Designing a minibinder against a PIN domain-containing protein

The target is a PIN domain-containing protein from Sphingomonadaceae.

Target sequence: MKAVDTNILARFILADDEHQSAMASEILGAPVWVSLTVWLELGWVLSKRAALGRAMVADAIETLLQLGTIHTADRDGLSWAVTRYREGADWADMIHLVSARSVADGFVTFDRGIAIHAGQSPVPVETLI

Starting binder sequence: MTKEKRFFLKLFKNILRVYSSELSDKDIDEAEDIFEEILENNDGISPSEYFEAMRLILKIFLERQ

Computed backbone of the complex, before any changes:
């Protein structure tokens, strides 16, 4: 099983380069690994560089998570992160919470927005004053 | 065809290619034709509804195997 970088997923979703899109689709026809850092970068690439709206970014990531060939850590955590992102959360912040889920008993921040947007967070969020 | 509809048609073709080992060429062509009909006959559909349509079509054809 091969790991893929963010641009493989971006070309597949955006279909904006016919040759690279076709190669990306062929790679994704076999099992691939997608790391949390790639999911983090993908959210930024789709929203900021491709200028997709929040709902479209969420739908695109959810579509990728449902592909039978994509393997990743904490699929349920990523699905939770997509739901929070649809509702206004920062994508990177939610990925930080997902990444802490299995190894930490709390997430410490100065940013009140993280706790507000996390809802039912996979890890307790402590906001420092 | 609008730019948005072209985006979704290209994306659906990419998705179907991922499943080319599980779907016959006839099923792929039929799935593409169904989605293209939805794109051409529906104005005012949101992007989320196009994603849902793609998912449902794929599910139907995968379950036919």
């Amino acid at each position: 099983m091969k790991a893929v970088d963010t641009n493989i997923l971006a070309r597949f979703i955006l279909a904006d380069d016919e040759h690279q899109s076709a190669m990306a689709s062929e790679i994704l026809g076999a099992p691939v690994w997608v790391s949390l850092t790639v999911w983090l970068e993908l959210g930024w690439v789709l929203s900021k560089r491709a200028a997709l709206g929040r709902a479209m970014v969420a739908d695109a990531i959810e579509t990728l998570l449902q592909l039978g060939t994509i393997h990743t850590a904490d699929r349920d955590g990523l699905s939770w992160a997509v739901t929070r992102y649809r509702e206004g959360a920062d994508w990177a912040d939610m990925i930080h919470l997902v990444s802490a889920r299995s190894v930490a008993d709390g997430f410490v921040t100065f940013d009140r927005g993280i706790a507000i947007h996390a809802g039912q967070s996979p890890v307790p969020v402590e906001t420092l004053i | 065809m609008t730019k948005e509809k072209r985006f979704f048609l290209k994306l659906f073709k990419n998705i179907l290619r991922v499943y080319s080992s599980e779907l016959s060429d006839k099923d792929i062509d039929e799935a593409e034709d169904i989605f293209e009909e939805i794109l051409e006959n529906n104005d005012g559909i949101s992007p989320s509804e196009y994603f849902e349509a793609m998912r449902l079509i794929l599910k139907i054809f995968l379950e036919r195997q």

All structures here, and all verdicts on whether a change helps binding, are computed rather than measured.

The first mutant changes binder arginine 17 to methionine, valine 18 to arginine and tyrosine 19 to aspartate, and is predicted to be very damaging. In the parent sequence these first-helix residues all touch the target: Arg17 lies against Ala22 and Ser25, Val18 against Phe12 and Leu28, and Tyr19 against Leu67, with a hydrogen bond to the Gly68 backbone. The mutant finds no reliable binding position. Putting charges against hydrophobic side chains is a plausible cause, though the substitutions cannot be separated.

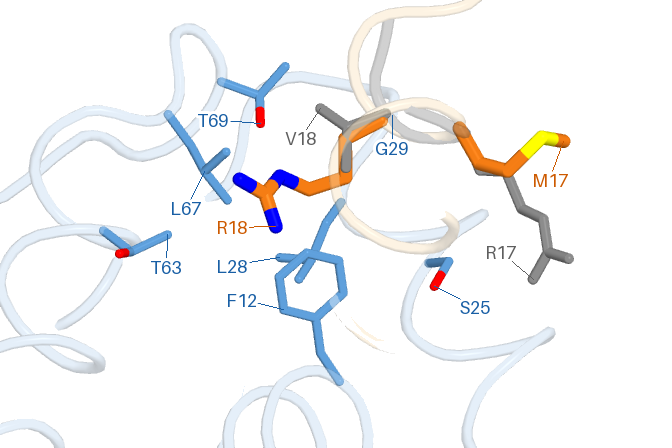
Valine 18 to arginine and arginine 17 to methionine, overlaid on the parent's pose near target Phe12, Ser25 and Leu28, with old side chains gray, new ones orange and target residues blue. Dashes in these pictures mark polar contacts in a single prediction; the discussion ignores those that don't recur across predictions.

Changing leucine 11 to glutamine, also in the first helix, is predicted to destabilize the complex severely. Leu11 rests against target Ile13, and with glutamine the model cannot place the binder with confidence. A polar amide is probably a poor partner for that greasy surface.

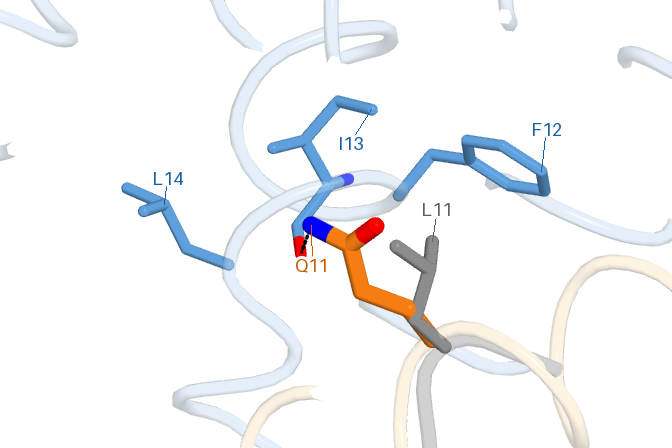
Leucine 11 to glutamine, beside target Phe12, Ile13 and Leu14.

A mutant combining leucine 11 to isoleucine, valine 18 to alanine and serine 48 to glutamine is predicted to bind far worse. The original residues touch target Ile13, touch Phe12 and Leu28, and hydrogen bond to Asp59, respectively. No dependable pose remains. Isoleucine branches differently, alanine is shorter and glutamine puts its polar group farther out, so any of them could spoil the fit.

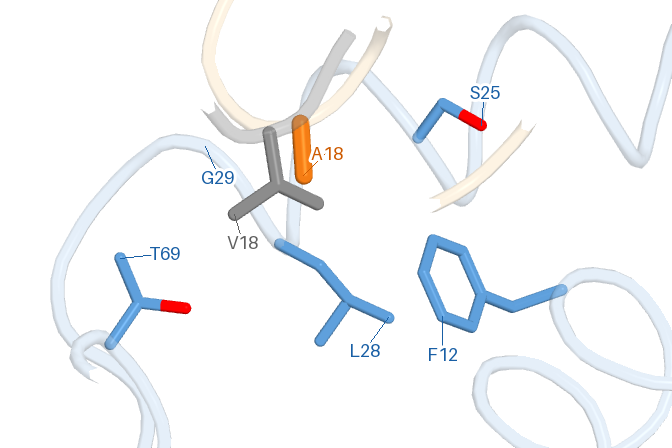
Valine 18 to alanine, near target Phe12 and Leu28.

With leucine 11 to phenylalanine alone, the modelled interface deteriorates. The ring keeps the contact with target Ile13 and adds Phe12 and Thr63, while binder Phe7 also reaches Ile13. These gains do not explain the result, and they show that touching more of the target need not mean a better design.

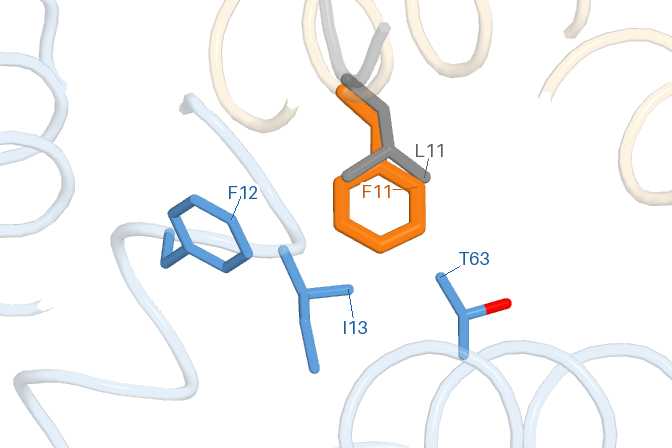
Leucine 11 to phenylalanine, among target Phe12, Ile13 and Thr63.

Shortening isoleucine 15 to valine is predicted to be highly damaging. Ile15, in the first helix, sits against target Phe12, and the mutant has no trustworthy docked arrangement. Valine is just as much a branched, nonpolar residue but has one carbon fewer, which suggests that reach matters here.

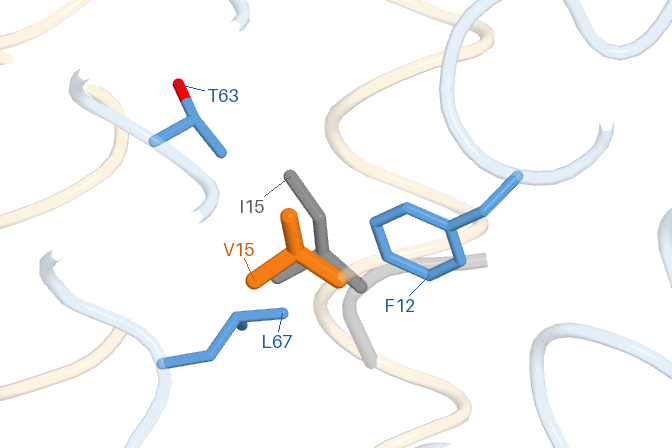
Isoleucine 15 to valine, near target Phe12, Thr63 and Leu67.

The lysine 10 to leucine mutant is predicted to bind worse. Both side chains touch Ala15 in a target loop, and the mutant even gains a salt bridge from binder Arg55 to target Glu62. The contacts give no clear reason, although this first-helix position may prefer a long, positively charged residue.

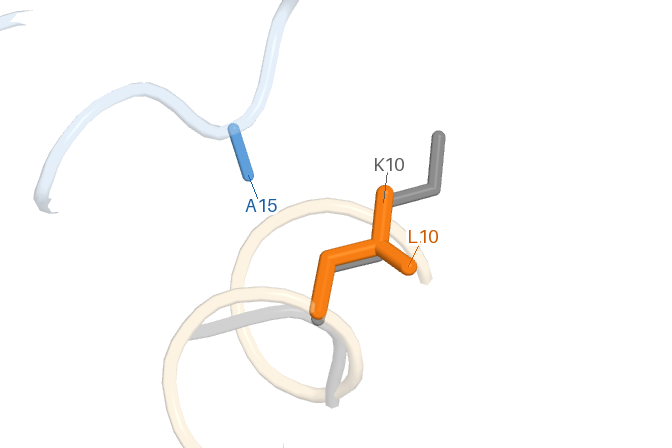
Lysine 10 to leucine, next to target Ala15.

Substituting phenylalanine 7 to histidine is predicted to stabilize the complex. Phe7, early in the first helix, leans on target Leu14 and Met56, whereas His7 hydrogen bonds to the backbone of Ile13 and Leu14. Histidine keeps a flat ring but adds nitrogens that can pair with main-chain groups, which seems to outweigh the lost packing, including that of binder Pro47 on Met56. This mutant becomes the parent sequence.

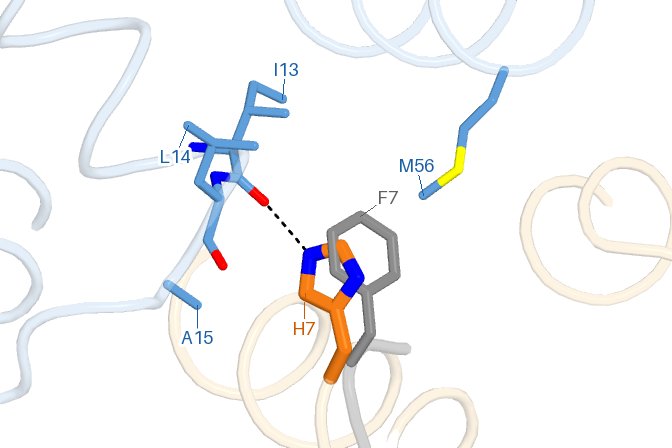
Phenylalanine 7 to histidine, with target Ile13, Leu14 and Met56.

In the third helix, proline 47 to valine, serine 48 to threonine and arginine 55 to histidine are together predicted to be advantageous. Pro47 only grazes target Asp59, while Val47 settles against Met56. Thr48 keeps serine's hydrogen bond to Asp59 and adds packing, presumably through its methyl group. Arg55 hardly reaches target Gln66, but His55 hydrogen bonds to Gln66 and Thr63 and lies against the latter. Binder His7 also picks up packing on target Leu14. No single substitution can take the credit, and all three pass into the parent sequence.

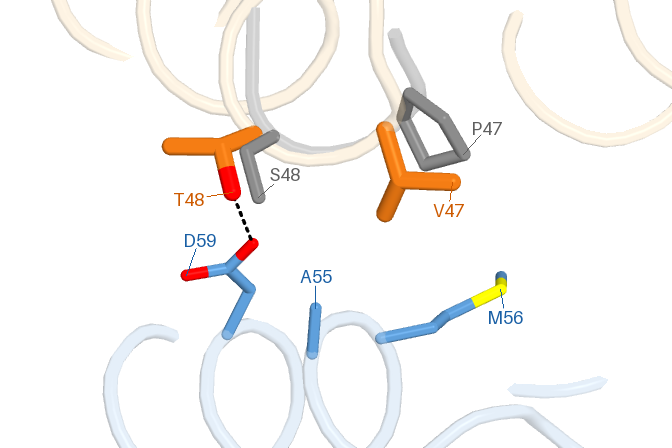
Serine 48 to threonine and proline 47 to valine, facing target Met56 and Asp59.

Combining leucine 11 to phenylalanine, isoleucine 15 to valine and isoleucine 57 to valine makes the modelled interface deteriorate sharply. Leu11 now touches target Phe12 and Ile13, and phenylalanine adds Thr63. Val15 keeps Phe12 but loses isoleucine's contact with Thr63, which binder Phe51 loses too. Position 57, in the third helix, has no lasting target contact either way. Val15 is a reasonable suspect given its earlier result, but Phe11 was also unfavorable alone.

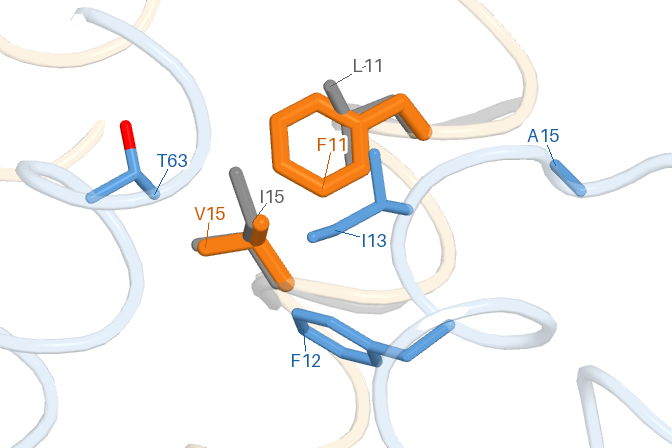
Leucine 11 to phenylalanine and isoleucine 15 to valine, near target Phe12, Ile13 and Thr63.

The mutant with asparagine 14 to alanine, tyrosine 19 to phenylalanine and phenylalanine 51 to tryptophan is predicted to bind much worse, and cannot be docked convincingly. In the parent sequence, Asn14 of the first helix lies against target Phe12 and hydrogen bonds to its backbone and to Ser21 and Ser25. Alanine cannot make those bonds. Phe19 lacks the hydroxyl that probably bonds to target Gly68, and tryptophan may be too bulky where Phe51 covers target Met56, Asp59, Ala60 and Thr63. Their shares of the loss are unknown.

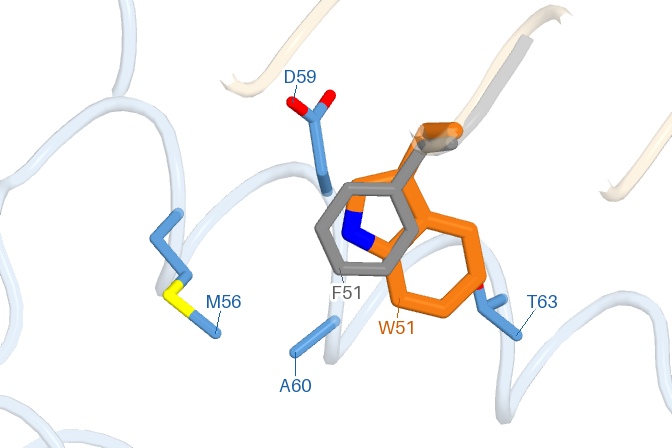
Phenylalanine 51 to tryptophan, overlaid on the parent's pose by target Met56, Asp59, Ala60 and Thr63.

With phenylalanine 8 to leucine, lysine 10 to arginine, leucine 11 to phenylalanine and isoleucine 60 to glutamate, the modelled interface improves. Lys10 only brushes target Ala15, whereas Arg10 hydrogen bonds to its backbone, a job well suited to a guanidinium group. Phe11 keeps target Phe12 and Ile13 and adds Ala60. Leu8 largely gives up Phe8's contact with target Met56, which binder His7 now touches, and binder Phe51 leaves target Thr63. Neither residue at binder position 60 contacts the target steadily.

Phe11 reached Thr63 rather than Ala60 in the earlier mutants, so the smaller neighbor at position 8 may let its ring sit differently, but nothing isolates that effect. All four substitutions join the parent sequence.

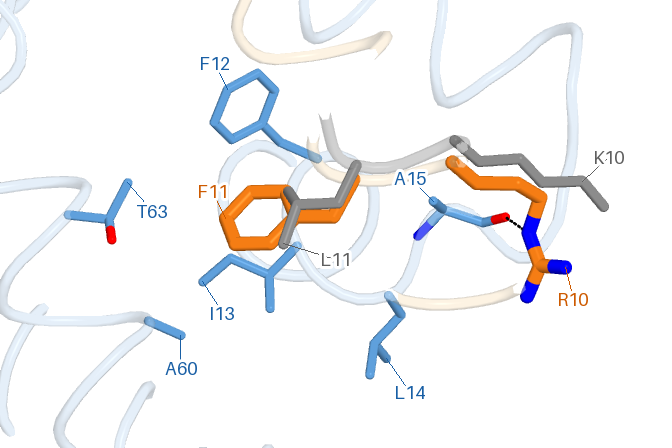
Leucine 11 to phenylalanine and lysine 10 to arginine, with target Phe12, Ile13, Ala15 and Ala60.

Changing histidine 55 to glycine is predicted to destabilize the complex. The hydrogen bonds to target Thr63 and Gln66 disappear, along with histidine's packing on Thr63, and binder Phe11 reaching Thr63 does not make up for them. This supports a real role for His55 in the model, although glycine may also loosen the helix.

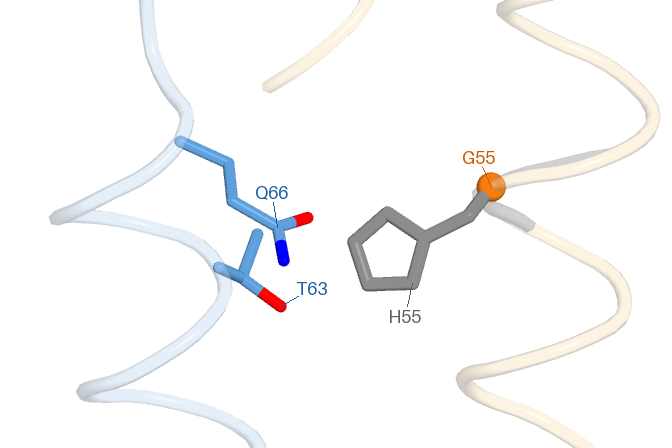
Histidine 55 to glycine, opposite target Thr63 and Gln66.

Arginine 10 to lysine, valine 18 to alanine, tyrosine 19 to valine and phenylalanine 51 to leucine are jointly predicted to be severely damaging. No credible pose survives. Lysine removes the arginine that bonds to target Ala15. The other three shrink side chains that cover the target: Val18 on Phe12 and Leu28, Tyr19 on Leu67, and Phe51 on Met56, Asp59 and Ala60. The combined loss of nonpolar surface is a likely cause.

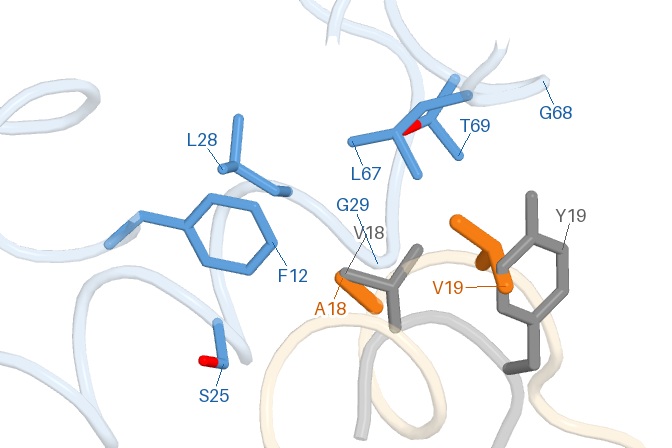
Valine 18 to alanine and tyrosine 19 to valine, overlaid on the parent's pose near target Phe12, Leu28 and Leu67.

A mutant carrying arginine 10 to proline, asparagine 14 to glycine, tyrosine 19 to phenylalanine and histidine 55 to phenylalanine is predicted to bind far worse, with its position on the target left uncertain. It removes the side chains that hydrogen bond to target Ala15 (Arg10), Phe12 and Ser25 (Asn14), and Thr63 and Gln66 (His55). Proline and glycine may also disrupt the first helix. Tyr19 now only packs against target Leu67, so losing its hydroxyl could be the mildest change.

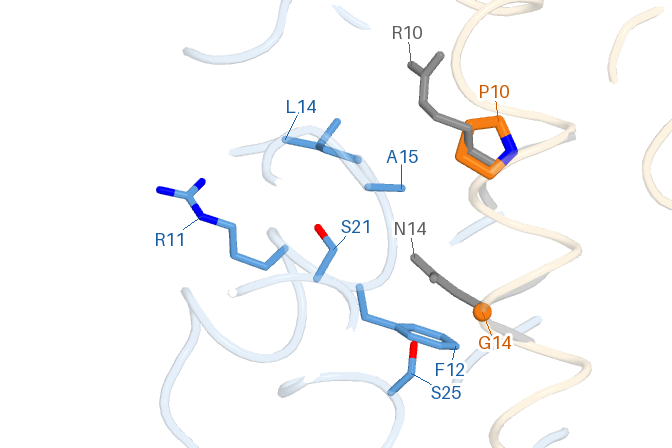
Asparagine 14 to glycine and arginine 10 to proline, near target Phe12, Ala15 and Ser25.

Leucine 56 to glutamate is predicted to be tolerated, with binding about unchanged. Neither side chain at this third-helix position keeps contact with the target, which probably explains why a new charge matters so little. The parent sequence retains leucine.

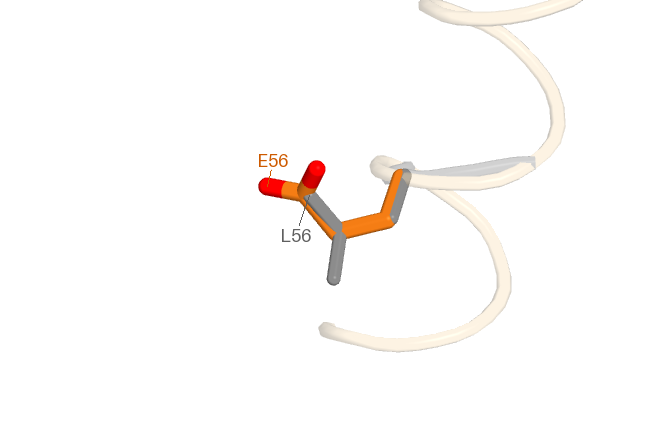
Leucine 56 to glutamate, with no target residue close enough to be drawn.

Leucine 8 to isoleucine, asparagine 14 to serine, arginine 17 to alanine and valine 18 to glutamine together are predicted to destabilize the complex greatly, leaving no clear binding mode. Leu8 has only a glancing contact with target Met56, so the other substitutions look more suspect. Serine may be too short to bridge target Phe12 and Ser25, alanine gives up Arg17's reach across Ala22 and Ser25, and glutamine puts a polar group against Phe12 and Leu28.

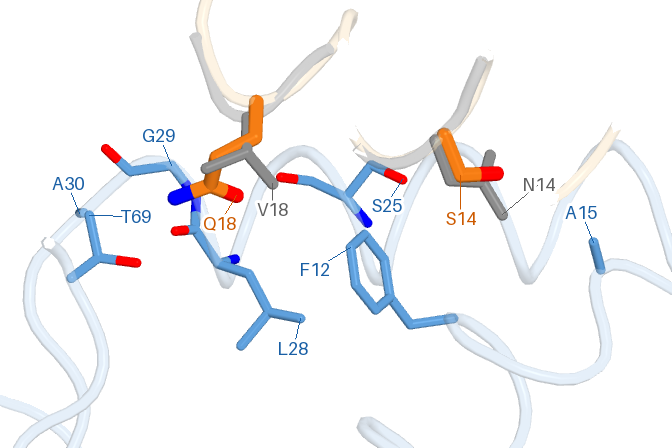
Valine 18 to glutamine and asparagine 14 to serine, overlaid on the parent's pose by target Phe12, Ser25 and Leu28.

The best design overall is the parent sequence carrying His7, Leu8, Arg10, Phe11, Val47, Thr48, His55 and Glu60. It has a confidently modelled interface and is predicted to bind far better than the starting binder.

Final binder sequence: MTKEKRHLLRFFKNILRVYSSELSDKDIDEAEDIFEEILENNDGISVTEYFEAMHLILKEFLERQ

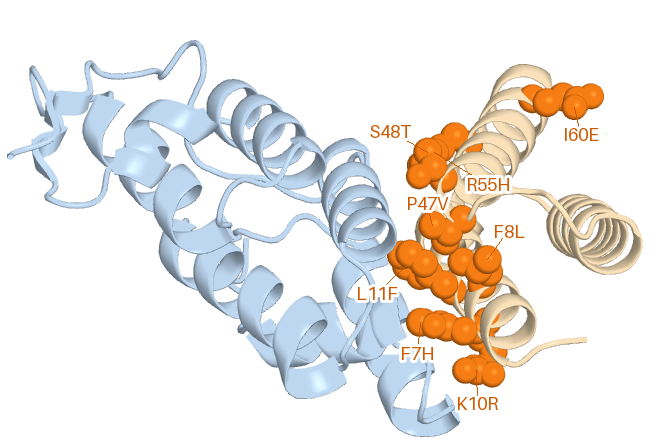
The whole final complex, with the target pale blue, the binder pale orange and side chains that differ from the start as orange spheres.

The predictions favor a first helix that covers target Phe12, Ile13, Leu28 and Leu67 with hydrophobic side chains: Phe11, Ile15, Val18 and Tyr19. Phenylalanine at 11 is favored only in its final company, while shortening Ile15 is costly even alone. Around that patch they favor polar groups that reach the target's backbone, with His7 bonding to Ile13 and Leu14, Arg10 to Ala15, and Asn14 to Phe12. Asn14 also bonds to target Ser25, where the long side chain of binder Arg17 rests.

On the third helix, they favor nonpolar Val47 and aromatic Phe51 around target Met56, a small hydroxyl residue at 48 for target Asp59, and histidine at 55 for target Thr63 and Gln66. Binder position 56 accepts a charge. The changes to avoid are glutamine at 11, valine at 15, leucine at 10 and glycine at 55. Every mutant altering binder Asn14, Arg17, Val18, Tyr19 or Phe51 is also predicted to bind far worse, so these are best kept, although none was tested alone.